The target is a DUF1579 domain-containing protein from Portibacter.

Target sequence: MACGEKTTEAETPKKTTNQGTELSELDWMLGKWKREDTGELALWSKKENSYFGGMKVTLNNKEQAVIQGVLALEGRKDGIFFSTKEKGQRNANRVEYKMSNTNFDAPKFTNPNQSYPKHISYMKIGNDKIKVEETGVGGKGTSYYFVREI

Starting nanobody, numbered sequentially rather than by an antibody scheme: QVQLQESGGGLVQAGGSLRLSCAASERTSRNYNMGWFRQAPGREREFLAQISRSGTSKYYAESVKDRTTISRDNAKNTVYLEMNNLNADDTGIYFCAAGSGEFAVEEEDYSYWGQGTQVTVSS

The predicted pose of the binder on its target:
Amino acid sequence: MACGEKTTEAETPKKTTNQGTELSELDWMLGKWKREDTGELALWSKKENSYFGGMKVTLNNKEQAVIQGVLALEGRKDGIFFSTKEKGQRNANRVEYKMSNTNFDAPKFTNPNQSYPKHISYMKIGNDKIKVEETGVGGKGTSYYFVREI
Amino acid sequence: QVQLQESGGGLVQAGGSLRLSCAASERTSRNYNMGWFRQAPGREREFLAQISRSGTSKYYAESVKDRTTISRDNAKNTVYLEMNNLNADDTGIYFCAAGSGEFAVEEEDYSYWGQGTQVTVSS
Repeated sequence: MACGEKTTEAETPKKTTNQGTELSELDWMLGKWKREDTGELALWSKKENSYFGGMKVTLNNKEQAVIQGVLALEGRKDGIFFSTKEKGQRNANRVEYKMSNTNFDAPKFTNPNQSYPKHISYMKIGNDKIKVEETGVGGKGTSYYFVREI
Repeated sequence: QVQLQESGGGLVQAGGSLRLSCAASERTSRNYNMGWFRQAPGREREFLAQISRSGTSKYYAESVKDRTTISRDNAKNTVYLEMNNLNADDTGIYFCAAGSGEFAVEEEDYSYWGQGTQVTVSS
């Protein structure tokens, strides 16, 4: 097709579509990650070339892995999107952030309608460590690290 | 192609327990992560638990975490769901599903589905 892809996505993206931007530049995010300060796990897998699905997980007192939230990365015609849905759920407070820079080793995701976090960046420190920065107005915020688990 | 068949449903008293089985028709079912879902009347289908193909990783929804156990016996091509302390909100159709994706909590992550087994919790 000589003209560009015209798919416009106003809603939650469909996992079965193959029409989005491929996410291969973000493959380093796939796998099992442990947050150093809390022990919470982030688990990312490739569902489609244009869609990574993830989940946040904590261990309870019985060593059961309990799902705390759902994550997604989606390549669409108009950009790459990161979204979260917290478990505390009356359905549907999926919060979506659009990738606002071009650095695939440190993608930054922005939602201008959020007060905090307004920006979330995932900085590849190496193959086994990520620094996450969450910032709001004026660039103020917090950071934490994920370390890859086997 | 994997065919899945749930069994073990039926009428259960509140406060009781259930043990559901999901038998797969083919030994290739061992290559899939297996999940359980349920659907209450008038509600969307809800994820309950997933077990990895090796049986070593198990993930649970918050709503059932303290009273539910998923397990599998790959020699029998069978996956189990045990749930204790049942209440009326546990009434619904329970489905077993198989998929190849890791960390799969959405219906779209599963390629093969059983027909479901009815569980009814009486007071």

Every structure and every effect on binding here is a computed prediction, not a measurement.

Is predicted binding impaired by K58Y/Y59F/F103Y/E106F? In the binder's CDR2, K58 grazes target A65, and Y59 lies against target L43, M55, V57, A65 and I67. In CDR3, F103 rests on target L43, W44, S45 and M55, while E106 brushes target V70. Yes, it is badly impaired, and the starting design remains the parent. No reliable pose emerges, so we cannot tell which mutation does the harm.

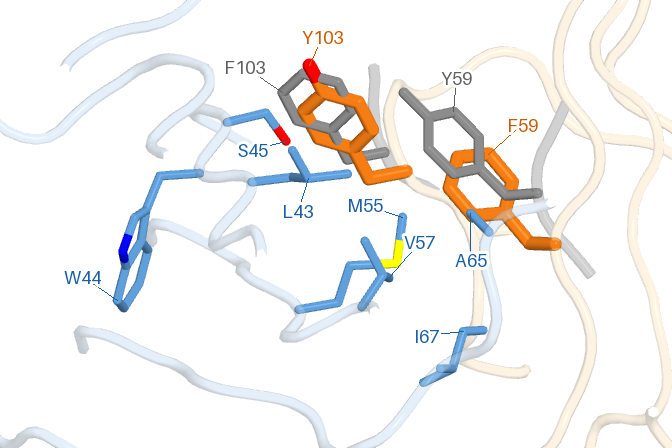
F103Y and Y59F near target L43, W44, M55 and I67, with old side chains gray, new ones orange and target residues blue. Only one of the repeated predictions is pictured each time, with dashes for its possible hydrogen bonds; the text follows the consensus of the predictions, so the two can differ.

Would S57F/F103W/E108R disrupt binding in the model? S57 in CDR2 has no stable partner, F103 sits on the target's L43 and M55 patch, and E108 in CDR3 touches target K15. No, predicted binding is enhanced, and this candidate becomes the parent. The pose shifts: F57 lies along target K62 to A65, W103 extends to target G31 and K32, and R108 forms a salt bridge with target E48 while leaning on target Y51. Binder K58 also gains a backbone hydrogen bond to target E63, although some framework hydrogen bonds disappear. Broader aromatic contact and the new charge pair may both help.

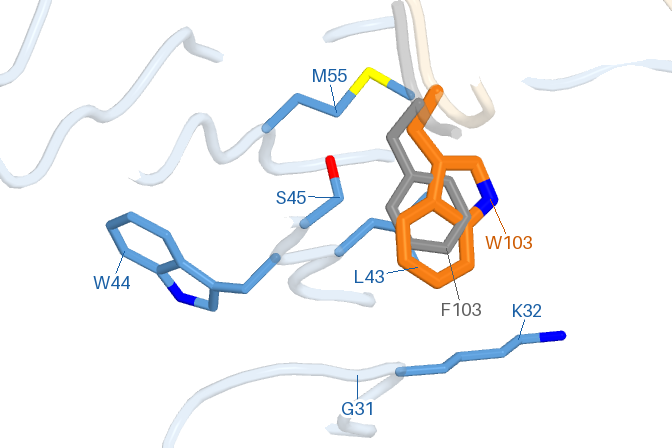
F103W beside target G31, K32, L43, W44, S45 and M55.

True or false: with T56V/V105P/R108L, the binder is no longer expected to bind as well as the parent. T56 in CDR2 skims target E63, V105 in CDR3 nestles against target M55, I67 and V70, and R108 pairs with target E48. True, predicted binding is far weaker, and the parent stays. There is no trustworthy pose to inspect. Leucine cannot form a salt bridge and proline restricts the backbone, but either explanation is conjecture.

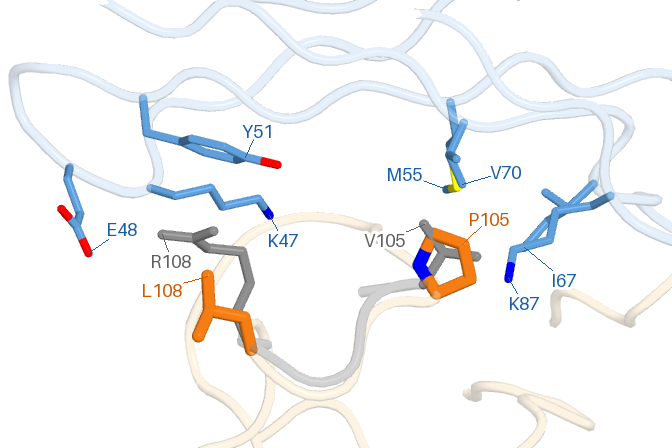
V105P and R108L with target E48, Y51, M55, I67 and V70.

Is modelled binding impaired by S52E, at a CDR2 position with no lasting target contact? Not at all; it is enhanced, and E52 is carried into the new parent. The glutamate finds no steady partner either, so the contacts do not explain the gain.

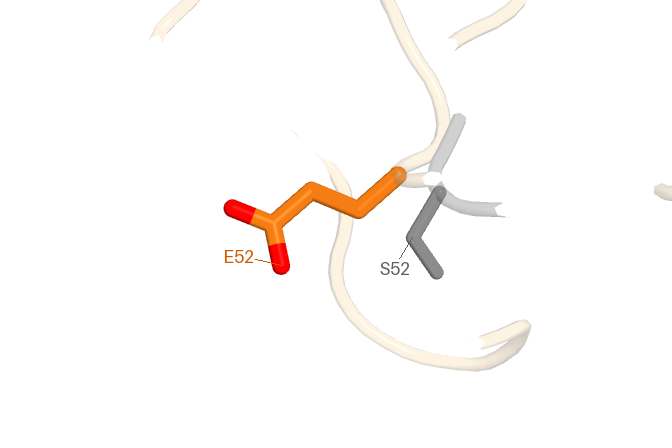
S52E, with no target residue near enough to draw.

Would R30S/T56G/K58T disrupt predicted binding? R30 in CDR1 has no stable contact, T56 grazes target E63, and K58 pairs backbone to backbone with target E63 and A65. No, it looks undisturbed, and the parent is kept. S30 and G56 engage the target as little as their predecessors did. T58 retains the pairing and adds a hydrogen bond to the backbone of target E63. Main-chain bonds do not require lysine, which may explain the tolerance.

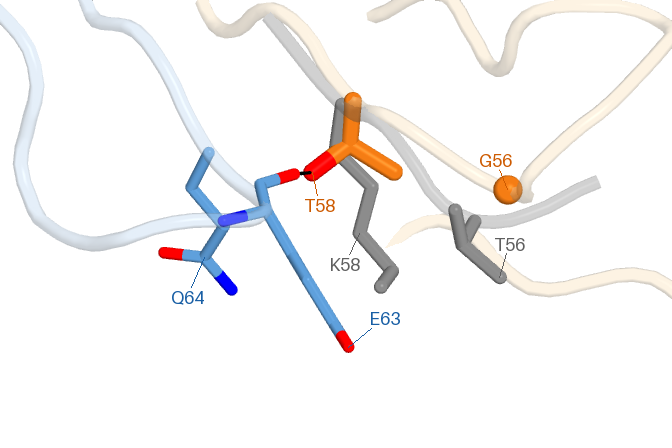
K58T and T56G next to target E63 and Q64.

True or false: K58G/Y59F/E102D leaves predicted binding below the parent's. K58 makes those backbone bonds, Y59 covers target M55, V57, A65 and I67, and the backbone of E102 in CDR3 bonds to target K47. True, it falls, and the candidate is dropped. F59 keeps its packing and adds target L43, and D102 adds a bond to target S45, but G58 loses target E63. Flexible glycine may loosen the pairing, though it is not tested alone.

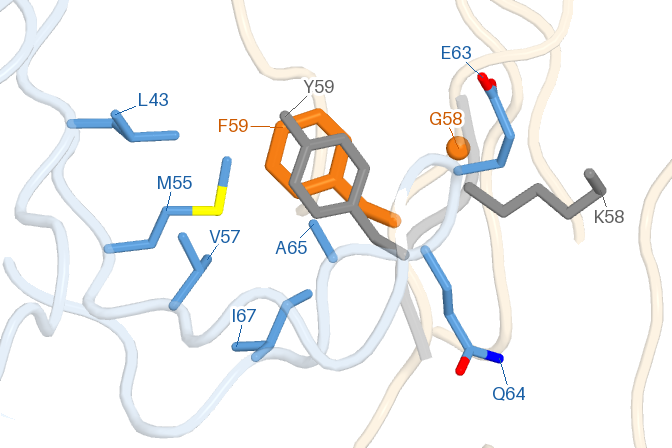
Y59F and K58G with target L43, M55, V57, E63, A65 and I67.

Is computed binding impaired by K58T alone, at the position paired with the backbone of target E63 and A65? No, it is preserved, and the parent is unchanged. Threonine again keeps the pairing and adds its extra bond, and binder T56 now bonds to target E63 too. Extra hydrogen bonds need not bring a gain, perhaps because they replace bonds to water.

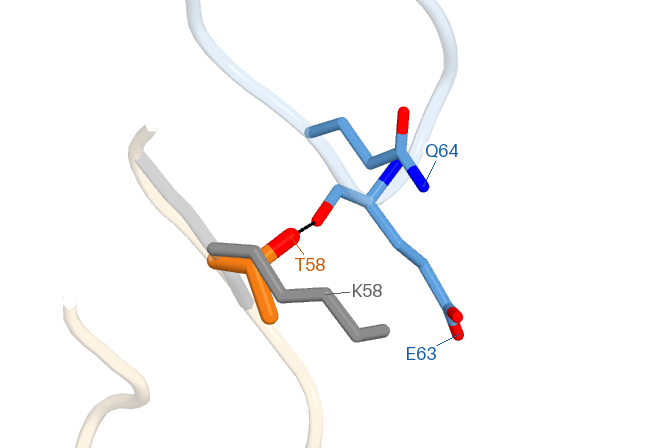
K58T beside target E63 and Q64.

Would F57V/Y59M/R108H disrupt binding in the model? F57 lies along target K62 to A65, Y59 covers the hydrophobic patch around target M55 and I67, and R108 engages target E48 and Y51. Yes, predicted binding is severely disrupted, so the parent stands. V57 and H108 have no steady contacts, and M59 loses target V57. Thinning the interface in several places at once probably accounts for the size of the drop.

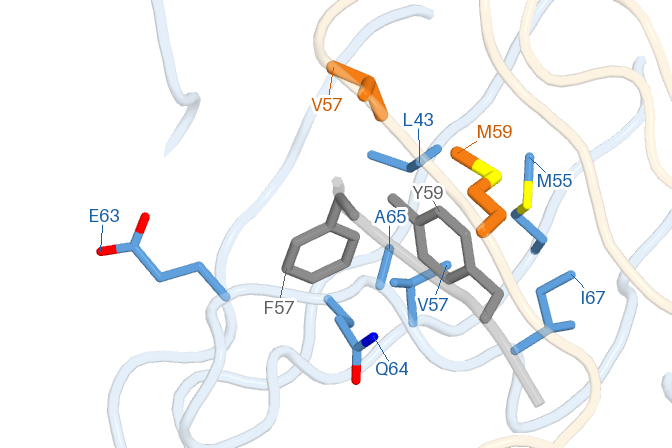
Y59M and F57V near target M55, V57, E63, Q64, A65 and I67.

True or false: with F57W/E102D/V105M, the binder is predicted to fall short of the parent. F57 contacts target K62 to A65, E102 bonds through its backbone to target K47, and V105 touches target M55, I67 and V70. True, and by a wide margin, so none is kept. W57 trades target K62 and A65 for L59, while D102 and M105 retain their partners. The binder's framework also loses contacts with target R90, including a salt bridge from binder E46. The bulkier side chains may unsettle the fit, but the cause is uncertain.

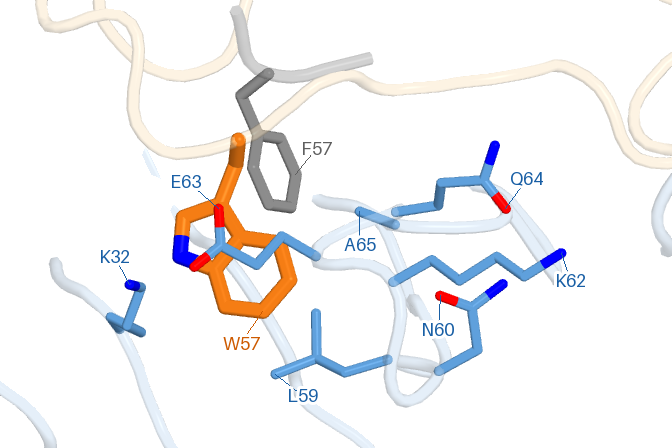
F57W with target L59, K62, E63, Q64 and A65.

Is predicted binding impaired by R108E, which restores the starting residue where arginine meets target E48 and Y51? Yes, it is impaired, and R108 stays. The glutamate makes no stable contact, and binder E106 loses its hydrogen bond to target Y51. This single mutation suggests that the positive side chain matters, since an acid would be repelled by target E48.

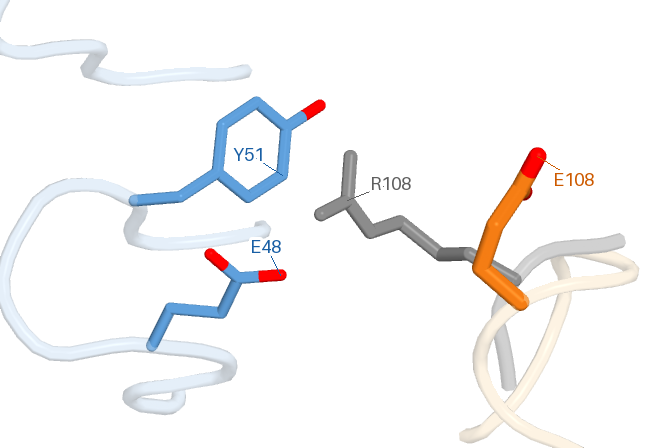
R108E near target E48 and Y51.

Would F57S/K58T/R108S disrupt modelled binding? F57 and K58 run alongside the target segment around E63 and A65, and R108 holds target E48 and Y51. Yes, it is heavily disrupted, and the parent is retained. The pose moves, neither serine keeps a steady contact, and T58 only brushes target A65. Since K58T alone is tolerated, the serines or the combination are the likelier cause.

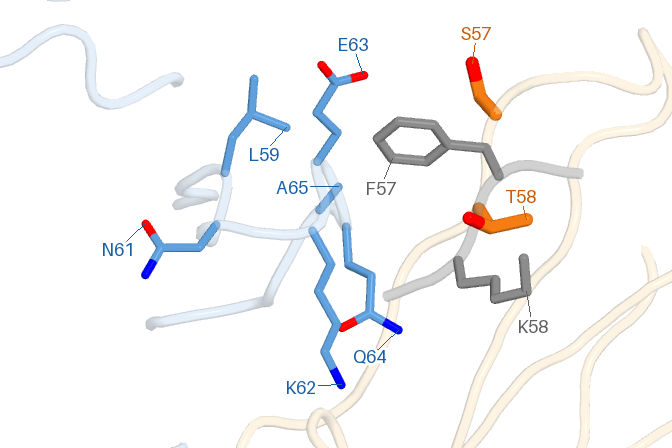
F57S and K58T alongside target K62, E63, Q64 and A65.

True or false: F57D/Y59R/E106D lowers predicted binding. F57 rests on target K62 to A65, Y59 on the target's M55 and I67 patch, and E106 bonds to target Y51 while touching target V70. True, it drops steeply, and the candidate is discarded. No dependable pose is found. Putting a charge on a hydrophobic patch, and an acid near target E63, are both plausible costs.

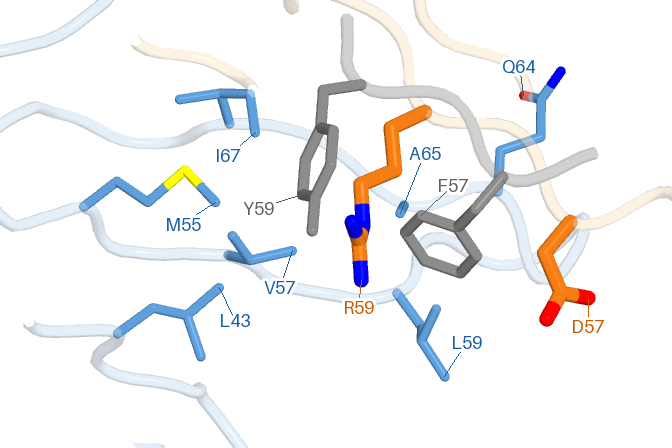
Y59R and F57D with target L43, M55, V57, Q64, A65 and I67.

Is computed binding impaired by F57I, which replaces the ring lying along target K62 to A65? No, it is preserved, though the parent keeps F57. Isoleucine only skims target K62, E63 and A65, so close aromatic packing here appears dispensable.

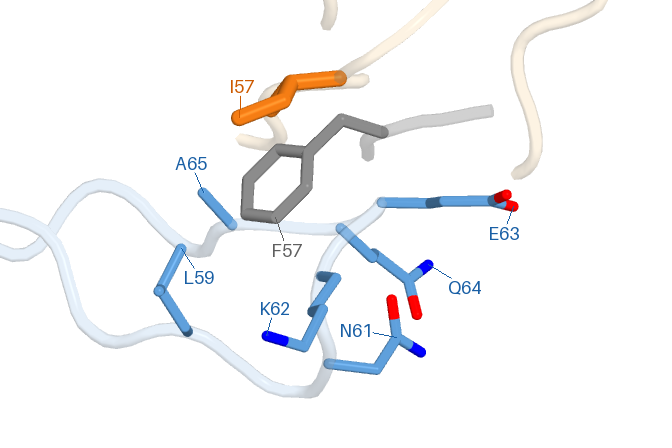
F57I beside target K62, E63, Q64 and A65.

Would Y59V disrupt predicted binding, given that the tyrosine spans target M55, V57, A65 and I67? Yes, it is disrupted, and Y59 stays. Valine reaches only target M55 and I67, and neighbouring binder F57 loses target K62 and Q64. Valine is hydrophobic, but apparently too small to cover this patch.

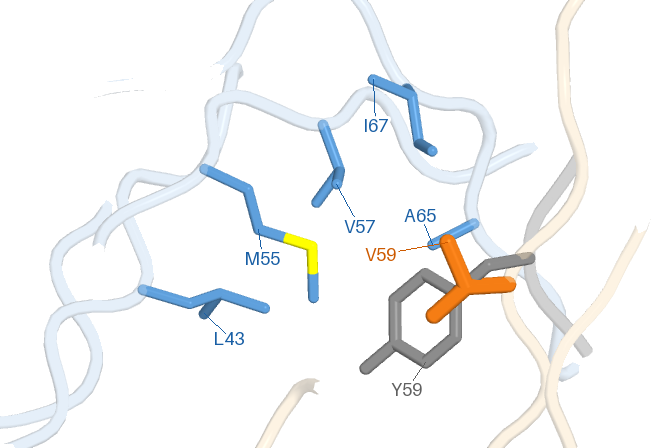
Y59V with target L43, M55, V57, A65 and I67.

True or false: with F57S/G99A/W103F, the binder is expected to bind less well than the parent. F57 lines target K62 to A65, G99 in CDR3 has no steady partner, and W103 covers target G31, K32, L43, W44, S45 and M55. False; predicted binding is about the same, and the parent remains. S57 and A99 make no lasting contact, and binder K58 loses its backbone pairing. F103 still covers target L43, W44 and M55 and bonds through its backbone to target K47. A ring at 103 may suffice, but the contacts do not explain why the other losses cost so little.

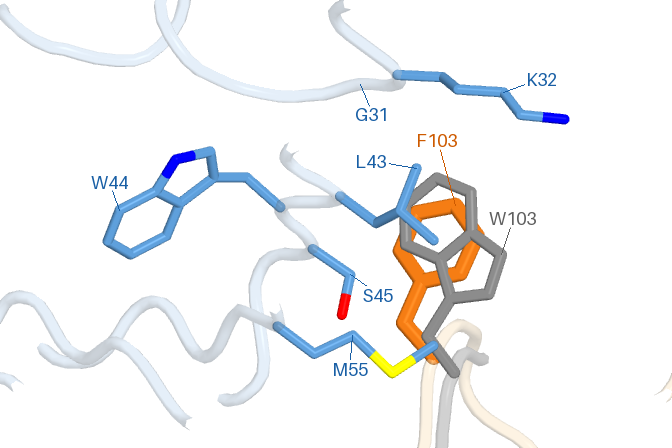
W103F with target G31, K32, L43, W44, S45 and M55.

Is modelled binding impaired by T56G/F57Y/E102H? T56 grazes target E63, F57 lies against target K62 to A65, and the backbone of E102 bonds to target K47. Yes, it is impaired, and these mutations are left behind. G56 loses contact, Y57 just brushes target L59 and E63, and H102 keeps the backbone bond. Other candidates tolerate lost packing at 57, so removing the negative charge near target K47 may contribute, though nothing isolates it.

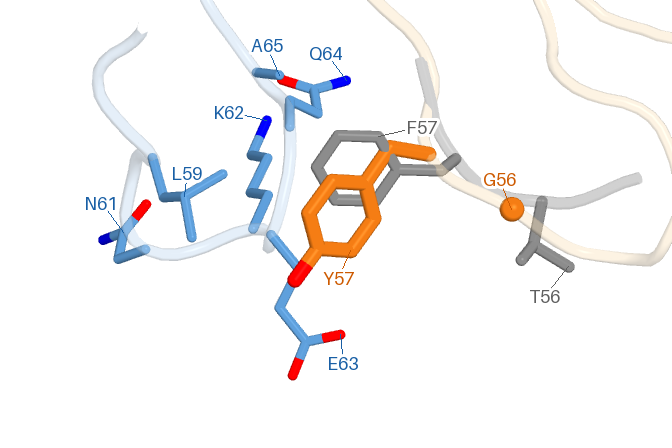
F57Y and T56G near target L59, K62, E63, Q64 and A65.

Would W103E disrupt binding in the model, where tryptophan spreads over target G31, K32, L43, W44, S45 and M55? Yes, predicted binding is disrupted, and W103 is kept. Glutamate touches only target L43 and M55. A smaller, charged side chain probably suits this greasy surface poorly, whereas either tryptophan or phenylalanine can cover it.

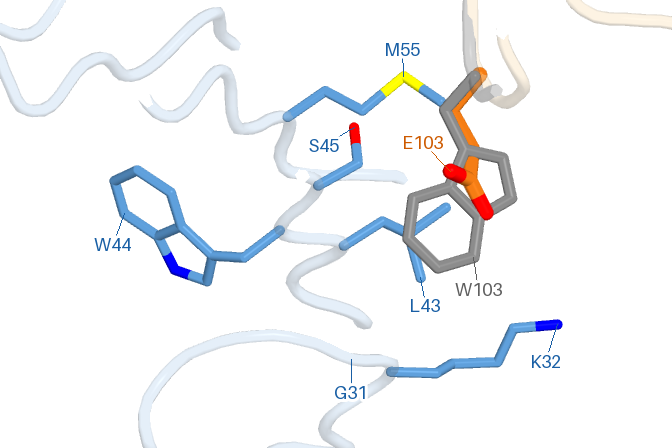
W103E with target G31, K32, L43, W44, S45 and M55.

True or false: N31T/K58T/A104P/Y110F leaves the binder with weaker predicted binding than the parent. N31 in CDR1 and A104 and Y110 in CDR3 have no stable contacts, while K58 pairs with the backbone of target E63 and A65. False; it is predicted to bind better, and becomes the parent. T58 adds its bond to target E63, as does binder T56, and binder Y59 reaches target L43. P104 grazes target K47, while T31 and F110 remain without partners. K58T alone brings no gain, so the others probably contribute, perhaps with proline stiffening CDR3, but none can be singled out.

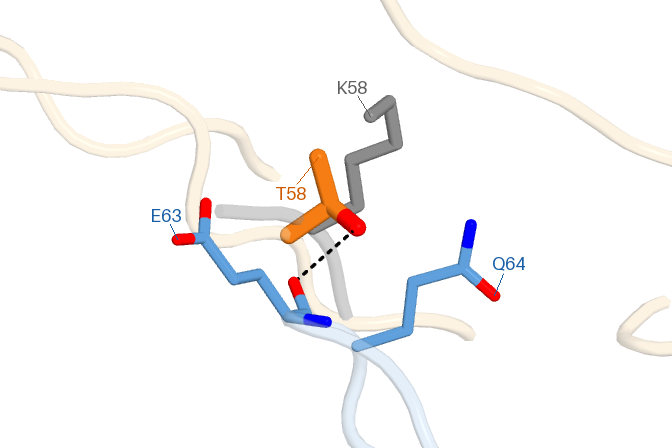
K58T next to target E63 and Q64.

This candidate is the best overall, with a confidently modelled interface and far better predicted binding than the start. It carries N31T/S52E/S57F/K58T/F103W/A104P/E108R/Y110F.

Final sequence: QVQLQESGGGLVQAGGSLRLSCAASERTSRTYNMGWFRQAPGREREFLAQIERSGTFTYYAESVKDRTTISRDNAKNTVYLEMNNLNADDTGIYFCAAGSGEWPVEERDFSYWGQGTQVTVSS

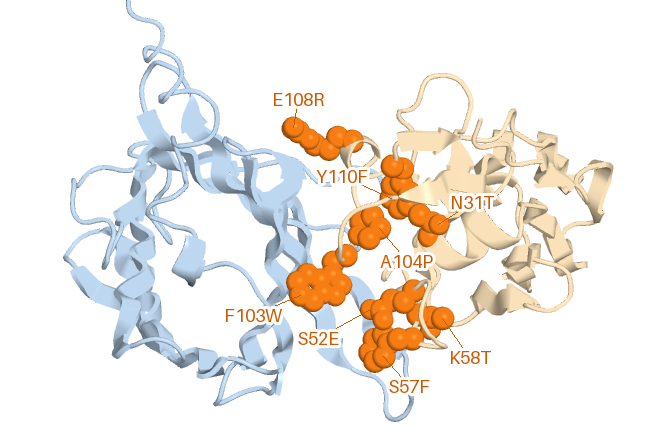
The whole final complex, with the target pale blue, the binder pale orange and side chains that differ from the start as orange spheres.

What does this target want from a binder? The predictions favor covering its hydrophobic surface around L43, M55 and I67 with large rings: tyrosine at binder 59, and tryptophan, or possibly phenylalanine, at 103. Binder F47 and V105 add packing on target I67. They also favor arginine at binder 108, facing target E48 and Y51.

In the best model, binder 58 and 60 pair their backbones with target E63, A65 and I67, and either lysine or threonine serves at 58. Binder E46, E106 and D109 form salt bridges with target R90, R94 and K47 respectively, though none is tested alone. Position 57 accepts phenylalanine or isoleucine, and glutamate is favored at 52 for reasons the contacts leave open.

The predictions argue against shrinking 59 to valine, placing an acid at 103 or 108, and stripping contacts from CDR2 and position 108 together.